Side chains at the interface between a minibinder and GspL

A tryptophan on a target helix sat in the middle of this site, with aliphatic side chains beside it and charged ones farther out. The target was a Pseudidiomarina protein containing a GspL cytoplasmic actin-ATPase-like domain, and its partner was a 93-residue minibinder. All structures and binding effects were model predictions, so experiments might show something different.

The target sequence was: MIDFTAPDTQAAPVILVRTWPNQDWLQRWLVPNTTLILSEQALLDVVAKPELVEQLPVTPYALHAELKLLDIEELPATIIQLGTARWVEMTLEASSYIVWDETSDV

The starting binder was: SRVEAEAIVAPSPLVETATLYAKSGGKMSKEEILSEVAKRLAETEKKVAEKNMSDRVQRYPRLIRDRLNTQPEIILAIVDQPARLAVLWMKKQ

Structure prediction before any mutation:
């Protein structure tokens, strides 16, 4: 074992996306072990069109509290639900935390 | 059991502040949010110290304190997310 201090044992980057990311963005920003959280329009998009999950290079997460607020009952089974406490914990521990929101309308 | 869900109570200063911020309709300033986190964190730190709890139980209060002192923008982002969702949900109505 030559990588005893690898970040994968301490922290992963956390990225929360509010709009569905394009493929160029996915290739640029999603390194291995990235925790990807689908929120808002991105979450609604994948609920409406579950096959979008196949575009993602990592297993996506969704916030349980958000699912309840949006009254979402049928989430694709491949999406892991996070409780608020666990999400806070992961984000506090993260090597970086980025919120991506492509909505540039004014 | 319910214990696993409650075993992550150490982040509660952030969760409680996010709840307060959401109830305000997103109207707390950054300074007010950080002050509220610091206040609730101090209460947690006192409780943990008075009960002579282990270093493991103190991990998240210490991490929150470190972030608050060195990277407050992460604290703000964590508090903001639940409040943002609550505001957006109200607009959906």
């Amino acid at each position: 074992m030559i990588d005893f201090t690898a970040p994968d044992t301490q922290a992963a980057p956390v990225i929360l996306v509010r709009t569905w990311p394009n493929q160029d963005w996915l290739q640029r920003w999603l390194v291995p072990n990235t925790t990807l959280i689908l929120s808002e329009q991105a979450l609604l998009d994948v609920v409406a069109k579950p096959e979008l999950v196949e575009q993602l290079p990592v297993t996506p997460y969704a916030l349980h509290a958000e699912l309840k607020l949006l009254d979402i009952e049928e989430l694709p089974a491949t999406i892991i639900q996070l409780g608020t406490a666990r999400w806070v914990e992961m984000t506090l521990e993260a090597s970086s935390y980025i919120v991506w929101d492509e909505t540039s309308d004014v | 059991s319910r214990v696993e869900a409650e075993a992550i109570v150490a982040p509660s200063p952030l969760v409680e502040t996010a709840t307060l911020y959401a109830k305000s309709g997103g109207k707390m300033s950054k300074e007010e949010i950080l002050s509220e986190v610091a206040k609730r964190l101090a209460e947690t730190e006192k409780k943990v110290a008075e009960k002579n709890m282990s270093d493991r139980v103190q991990r998240y209060p210490r991490l929150i304190r470190d972030r608050l002192n060195t990277q407050p923008e992460i604290i703000l982002a964590i508090v903001d997310q639940p409040a943002r969702l609550a505001v957006l949900w109200m607009k959906k109505q």

That tryptophan was W87. The binder laid its fourth helix across it and on toward target L69, while its first and third helices met the target between V88 and A94. Each mutant was compared with its parent, the best design up to that point.

Relative to the parent, Y60Q made the predicted interaction neither stronger nor weaker. The tyrosine, in the binder's third helix, had rested against target E89 and E93 and hydrogen-bonded to both. Glutamine touched target L92 instead, while binder R84 lost its salt bridge to target D101 and binder L88 left target E40. The tyrosine's hydrogen bonds apparently brought little net benefit. The parent stayed.

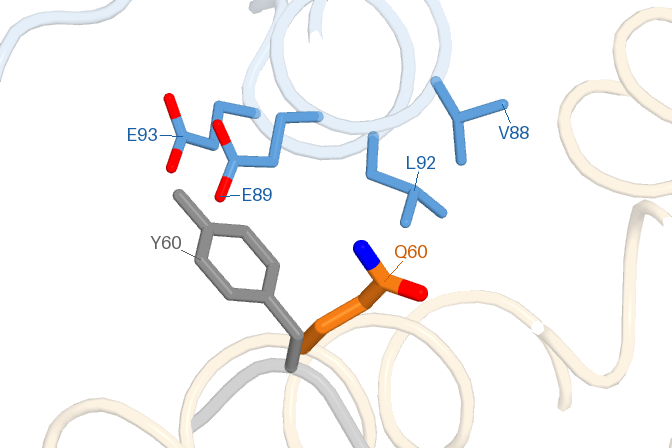
Y60Q is shown beside target V88, E89, L92 and E93, with the old side chain gray, the new one orange and target residues blue. Throughout, dashed lines are the polar contacts of just the one model drawn; some don't hold up in repeat predictions, and the text doesn't count them.

L14P, compared with the parent, produced far looser predicted binding. The leucine, in the first helix, had covered target V88 and L92, and the mutant could not be placed reliably. Proline probably both removed that hydrophobic cover and disturbed the helix.

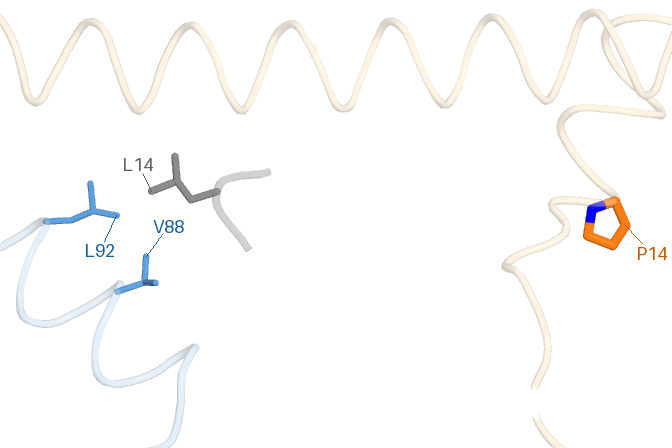
L14P is overlaid on the parent's pose, near target V88 and L92.

Introducing I64F lowered predicted binding. The isoleucine, in the third helix, had leaned on target L92. The model found no convincing arrangement with phenylalanine, perhaps because the ring was too bulky for the space.

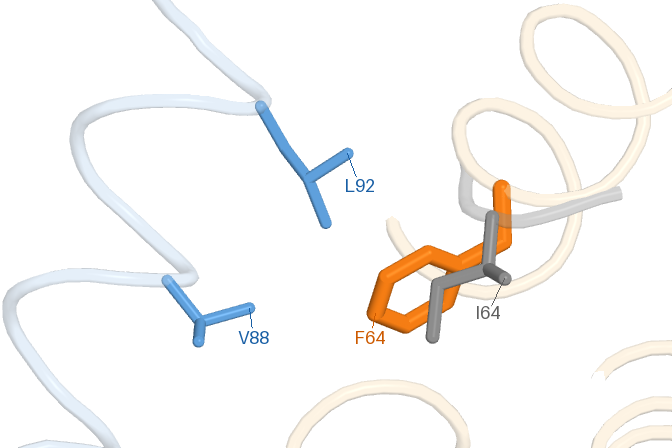
I64F is shown with target V88 and L92.

Q81D made the modelled interaction far weaker than the parent's. From the fourth helix, glutamine had reached target L16 and W87 and hydrogen-bonded to R18 and S39. No dependable complex emerged with aspartate. An acid near an arginine might have looked attractive, but this one was shorter and lacked an amide donor, so it probably could not make the same bonds.

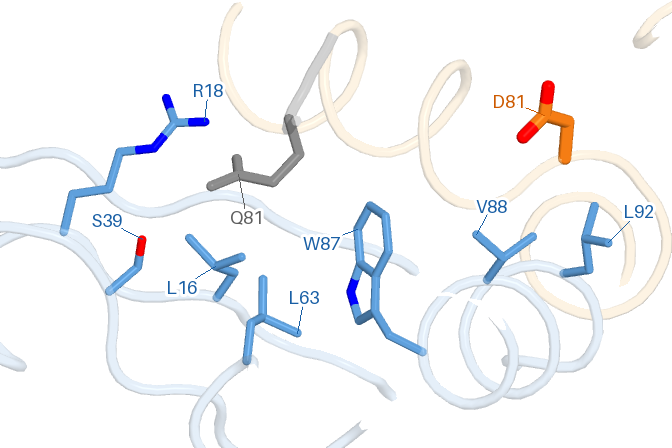
Q81D is overlaid on the parent's pose, among target residues including L16, R18, S39 and W87.

I64W produced looser computed binding than the parent. Where isoleucine had fitted against target L92, tryptophan left the binder's placement uncertain. Together with the phenylalanine mutant, this suggested that shape mattered here as well as hydrophobicity.

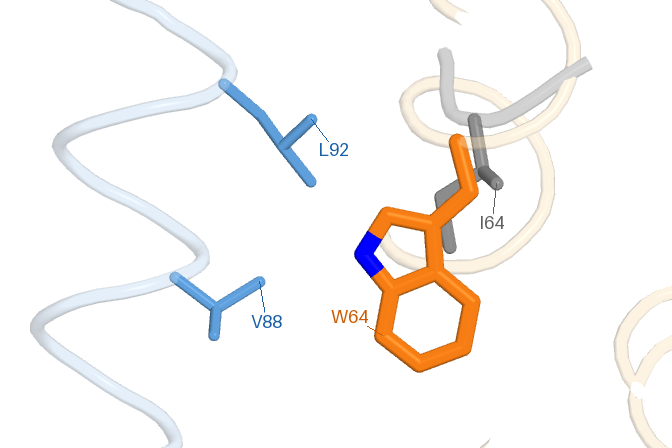
I64W is shown with target V88 and L92.

Introducing Y60I greatly raised predicted binding, and this mutant became the parent. Isoleucine gave up the tyrosine's hydrogen bonds to target E89 and E93 and settled against A85 and E89. Elsewhere, binder I78 reached target Y97, while binder L88 left target E40. A compact, branched side chain may have suited this face of the target helix better than either tyrosine or glutamine.

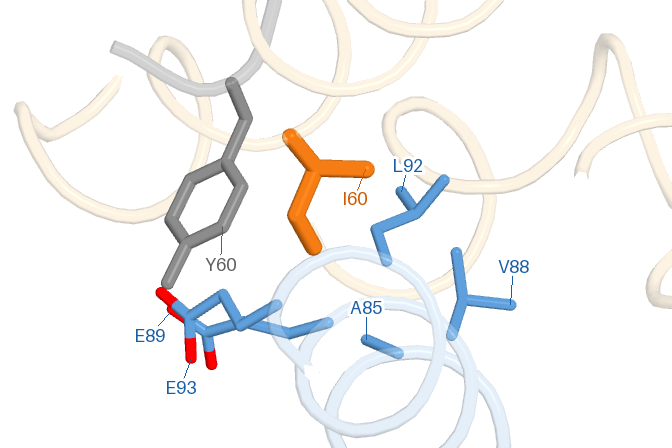
Y60I is shown along target A85, V88, E89, L92 and E93.

Relative to that new parent, I60M made the predicted interaction weaker. Methionine still touched target E89 but no longer A85. Binder I78 lost target Y97, and binder D80 lost a salt bridge to target R18. New contacts, from binder L85 to target E40 and from binder W89 to the backbone of target L69, evidently did not compensate. The benefit of isoleucine, which was kept, seemed to depend on its shape.

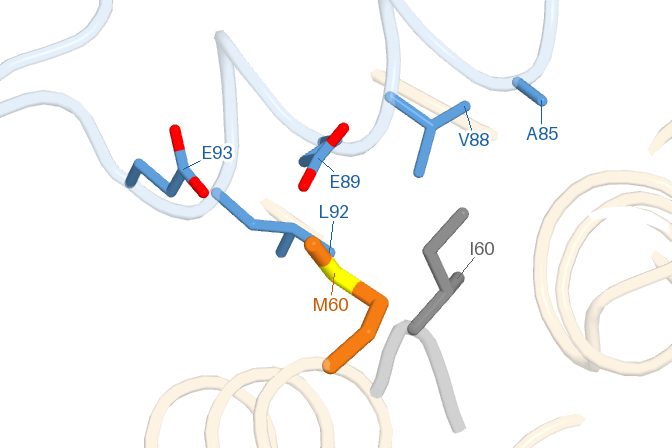
I60M is shown along target A85, V88, E89, L92 and E93.

R84G produced far looser modelled binding than the parent. This fourth-helix arginine had formed salt bridges with target E40 and D101, despite lying against the like-charged R18. With glycine, the model could not settle on a complex. Losing the charge pairing was a likely cause, and glycine may also have loosened the helix.

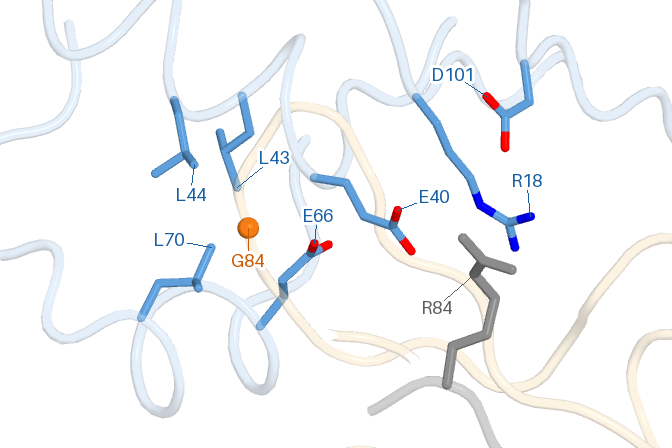
R84G is overlaid on the parent's pose, near target residues including R18, E40 and D101.

Introducing I78N+R84A sharply lowered predicted binding. Binder I78, in the fourth helix, had occupied a hydrophobic patch formed by target W87, T91, L92 and Y97. Asparagine was a polar substitute there, and alanine could not supply the arginine's salt bridges. The mutant had no reliable placement, and either edit could have been responsible.

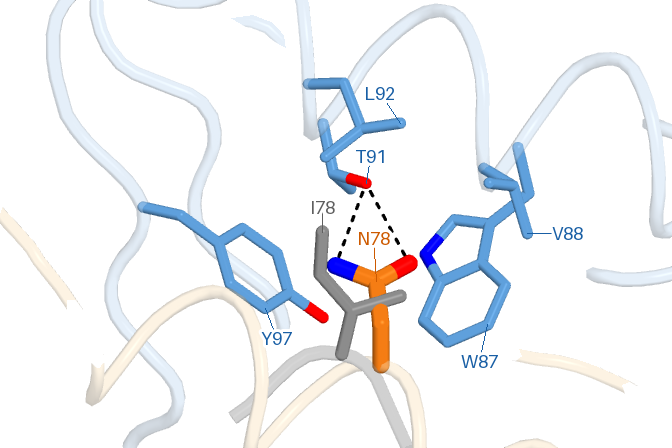
I78N is shown with target W87, V88, T91, L92 and Y97.

W89V made the computed interaction weaker than the parent's. Near the end of the fourth helix, both tryptophan and valine touched target L69, but the smaller valine presumably covered less of it. Binder I78 also lost contact with target Y97.

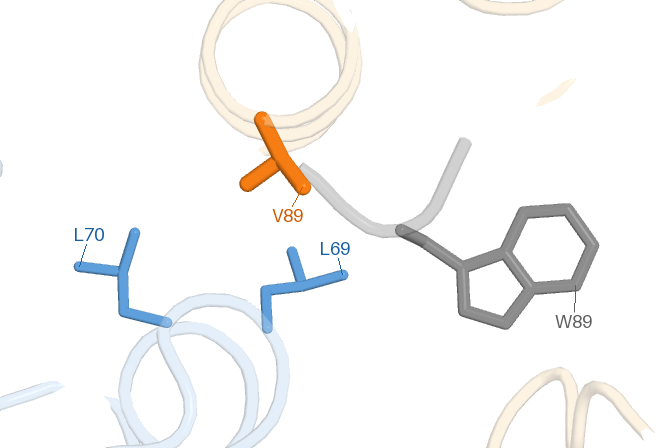
W89V is shown near target L69 and L70, with the parent overlaid on the mutant's pose.

L63R, compared with the parent, produced far looser predicted binding. In the third helix, arginine met target L92 and E93 just as leucine had, although binder L85 lost target L69. These contacts did not explain so large a drop. One possibility was the cost of holding a charge against the hydrophobic L92.

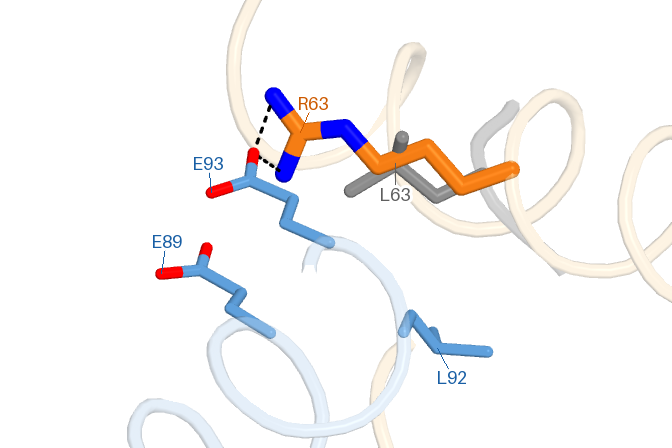
L63R is shown with target E89, L92 and E93.

Introducing L85D greatly lowered modelled binding. The leucine, in the fourth helix, had lain against target E66 and L69, and the mutant gave no trustworthy complex. Aspartate would have faced an acid of like charge while offering little to the target leucine, probably a poor match for both.

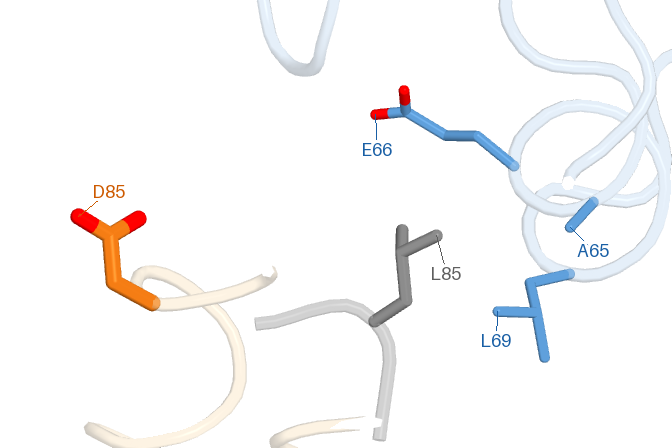
L85D is overlaid on the parent's pose, beside target A65, E66 and L69.

P82L made the predicted interaction far stronger, and this mutant became the parent, with I60 retained. Both proline and leucine touched target W87. Binder L88 gained contact with target L69, while binder I78 lost target Y97. Leucine may have covered the tryptophan ring more fully, and by restoring a backbone hydrogen-bond donor it may also have steadied the fourth helix.

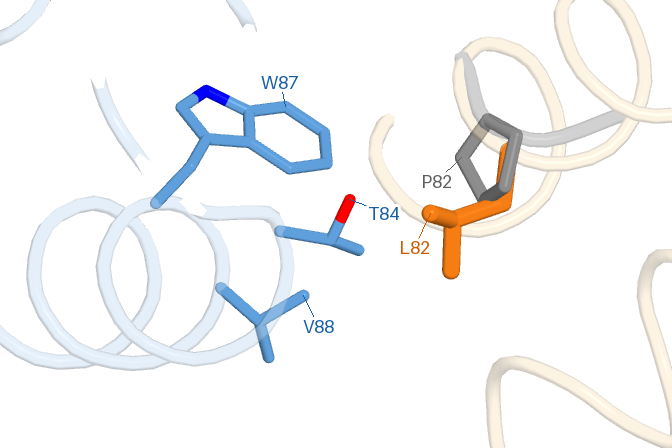
P82L is shown with target T84, W87 and V88.

I60R+Q81W produced far looser computed binding than that parent. Binder I60 had rested on target E89, and binder Q81 had sat against target L16 and W87 while bonding to R18 and S39. The model could not position the mutant with confidence. Tryptophan may have crowded the glutamine's niche, or arginine may have fitted poorly, but the effects could not be separated.

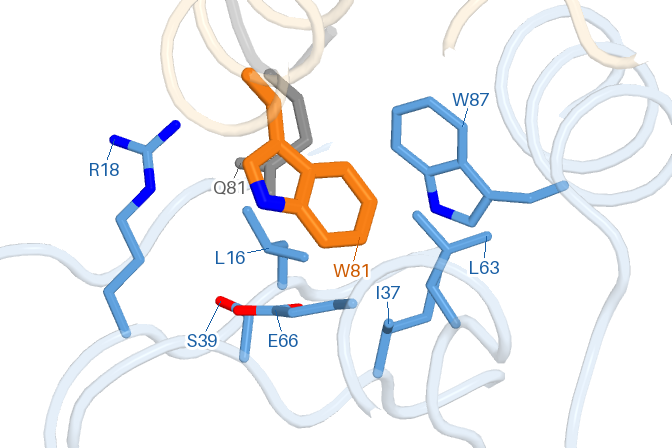
Q81W is shown among target residues including L16, R18, S39 and W87.

Introducing P11I+A77G raised predicted binding, and both edits were carried forward. In the first helix, proline had touched target A85, whereas isoleucine spread across T84, A85 and V88. In the fourth, glycine only grazed target Y97, where alanine had rested. Binder I74 gained target T91, and binder R56 formed a salt bridge to target E89 while approaching the like-charged R86. Binder R67 lost its hydrogen bond to the backbone of target A94. Broader packing by isoleucine was a plausible explanation, but neither edit was tested alone.

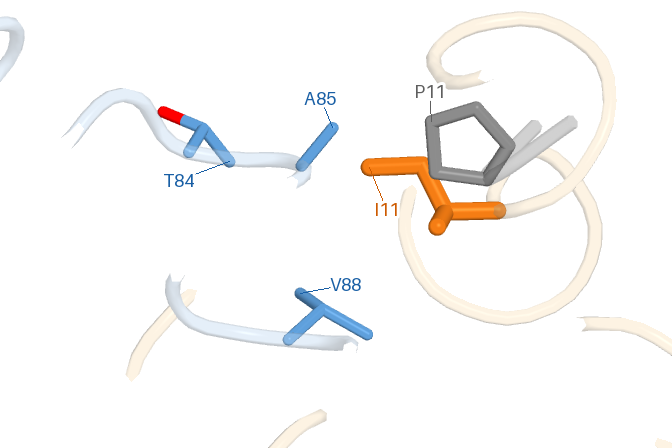
P11I is shown with target T84, A85 and V88.

Relative to the parent, R84K made the predicted interaction neither stronger nor weaker, so arginine stayed. Lysine also lay against target R18 and kept the salt bridge to E40, though not to D101. Binder K92 lost a hydrogen bond to the backbone of target K68. Set beside the glycine mutant, this suggested that a long, positive side chain mattered more than the bridge to D101.

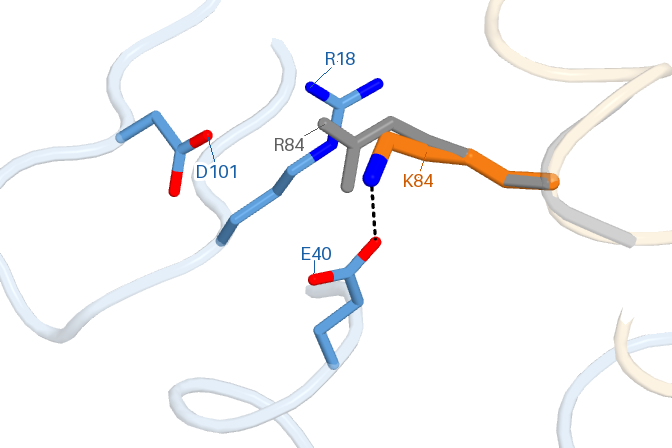
R84K is shown with target R18, E40 and D101.

The best design overall carried P11I+Y60I+A77G+P82L. It was predicted to bind far better than the start, through a confidently modelled interface.

Its sequence was: SRVEAEAIVAISPLVETATLYAKSGGKMSKEEILSEVAKRLAETEKKVAEKNMSDRVQRIPRLIRDRLNTQPEIILGIVDQLARLAVLWMKKQ

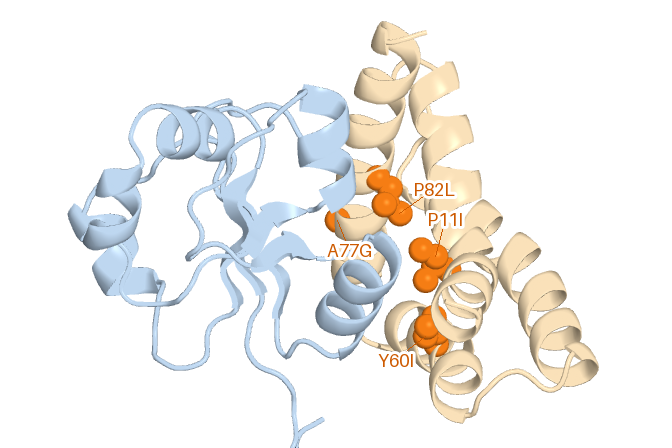
The whole final complex is shown with the target pale blue, the binder pale orange and the side chains that differ from the start as orange spheres.

What, then, did this target want? The predictions favored aliphatic side chains over its W87, V88 and L92, supplied by binder L63, I64, I78 and L82. They also favored leucine at binder position 14 and isoleucine at 60, although neither was among the final model's direct contacts. Isoleucine at 11 was supported only together with glycine at 77.

Around that core, they favored glutamine at binder position 81, bonded to target R18 and S39, and arginine or lysine at 84, paired with target E40. Binder L85 and the large W89 were preferred over target L69. The choices to avoid, on these predictions, were proline at binder positions 14 and 82, large aromatic rings at 64, arginine at 63, aspartate at 81 or 85, and glycine in place of the positive side chain at 84.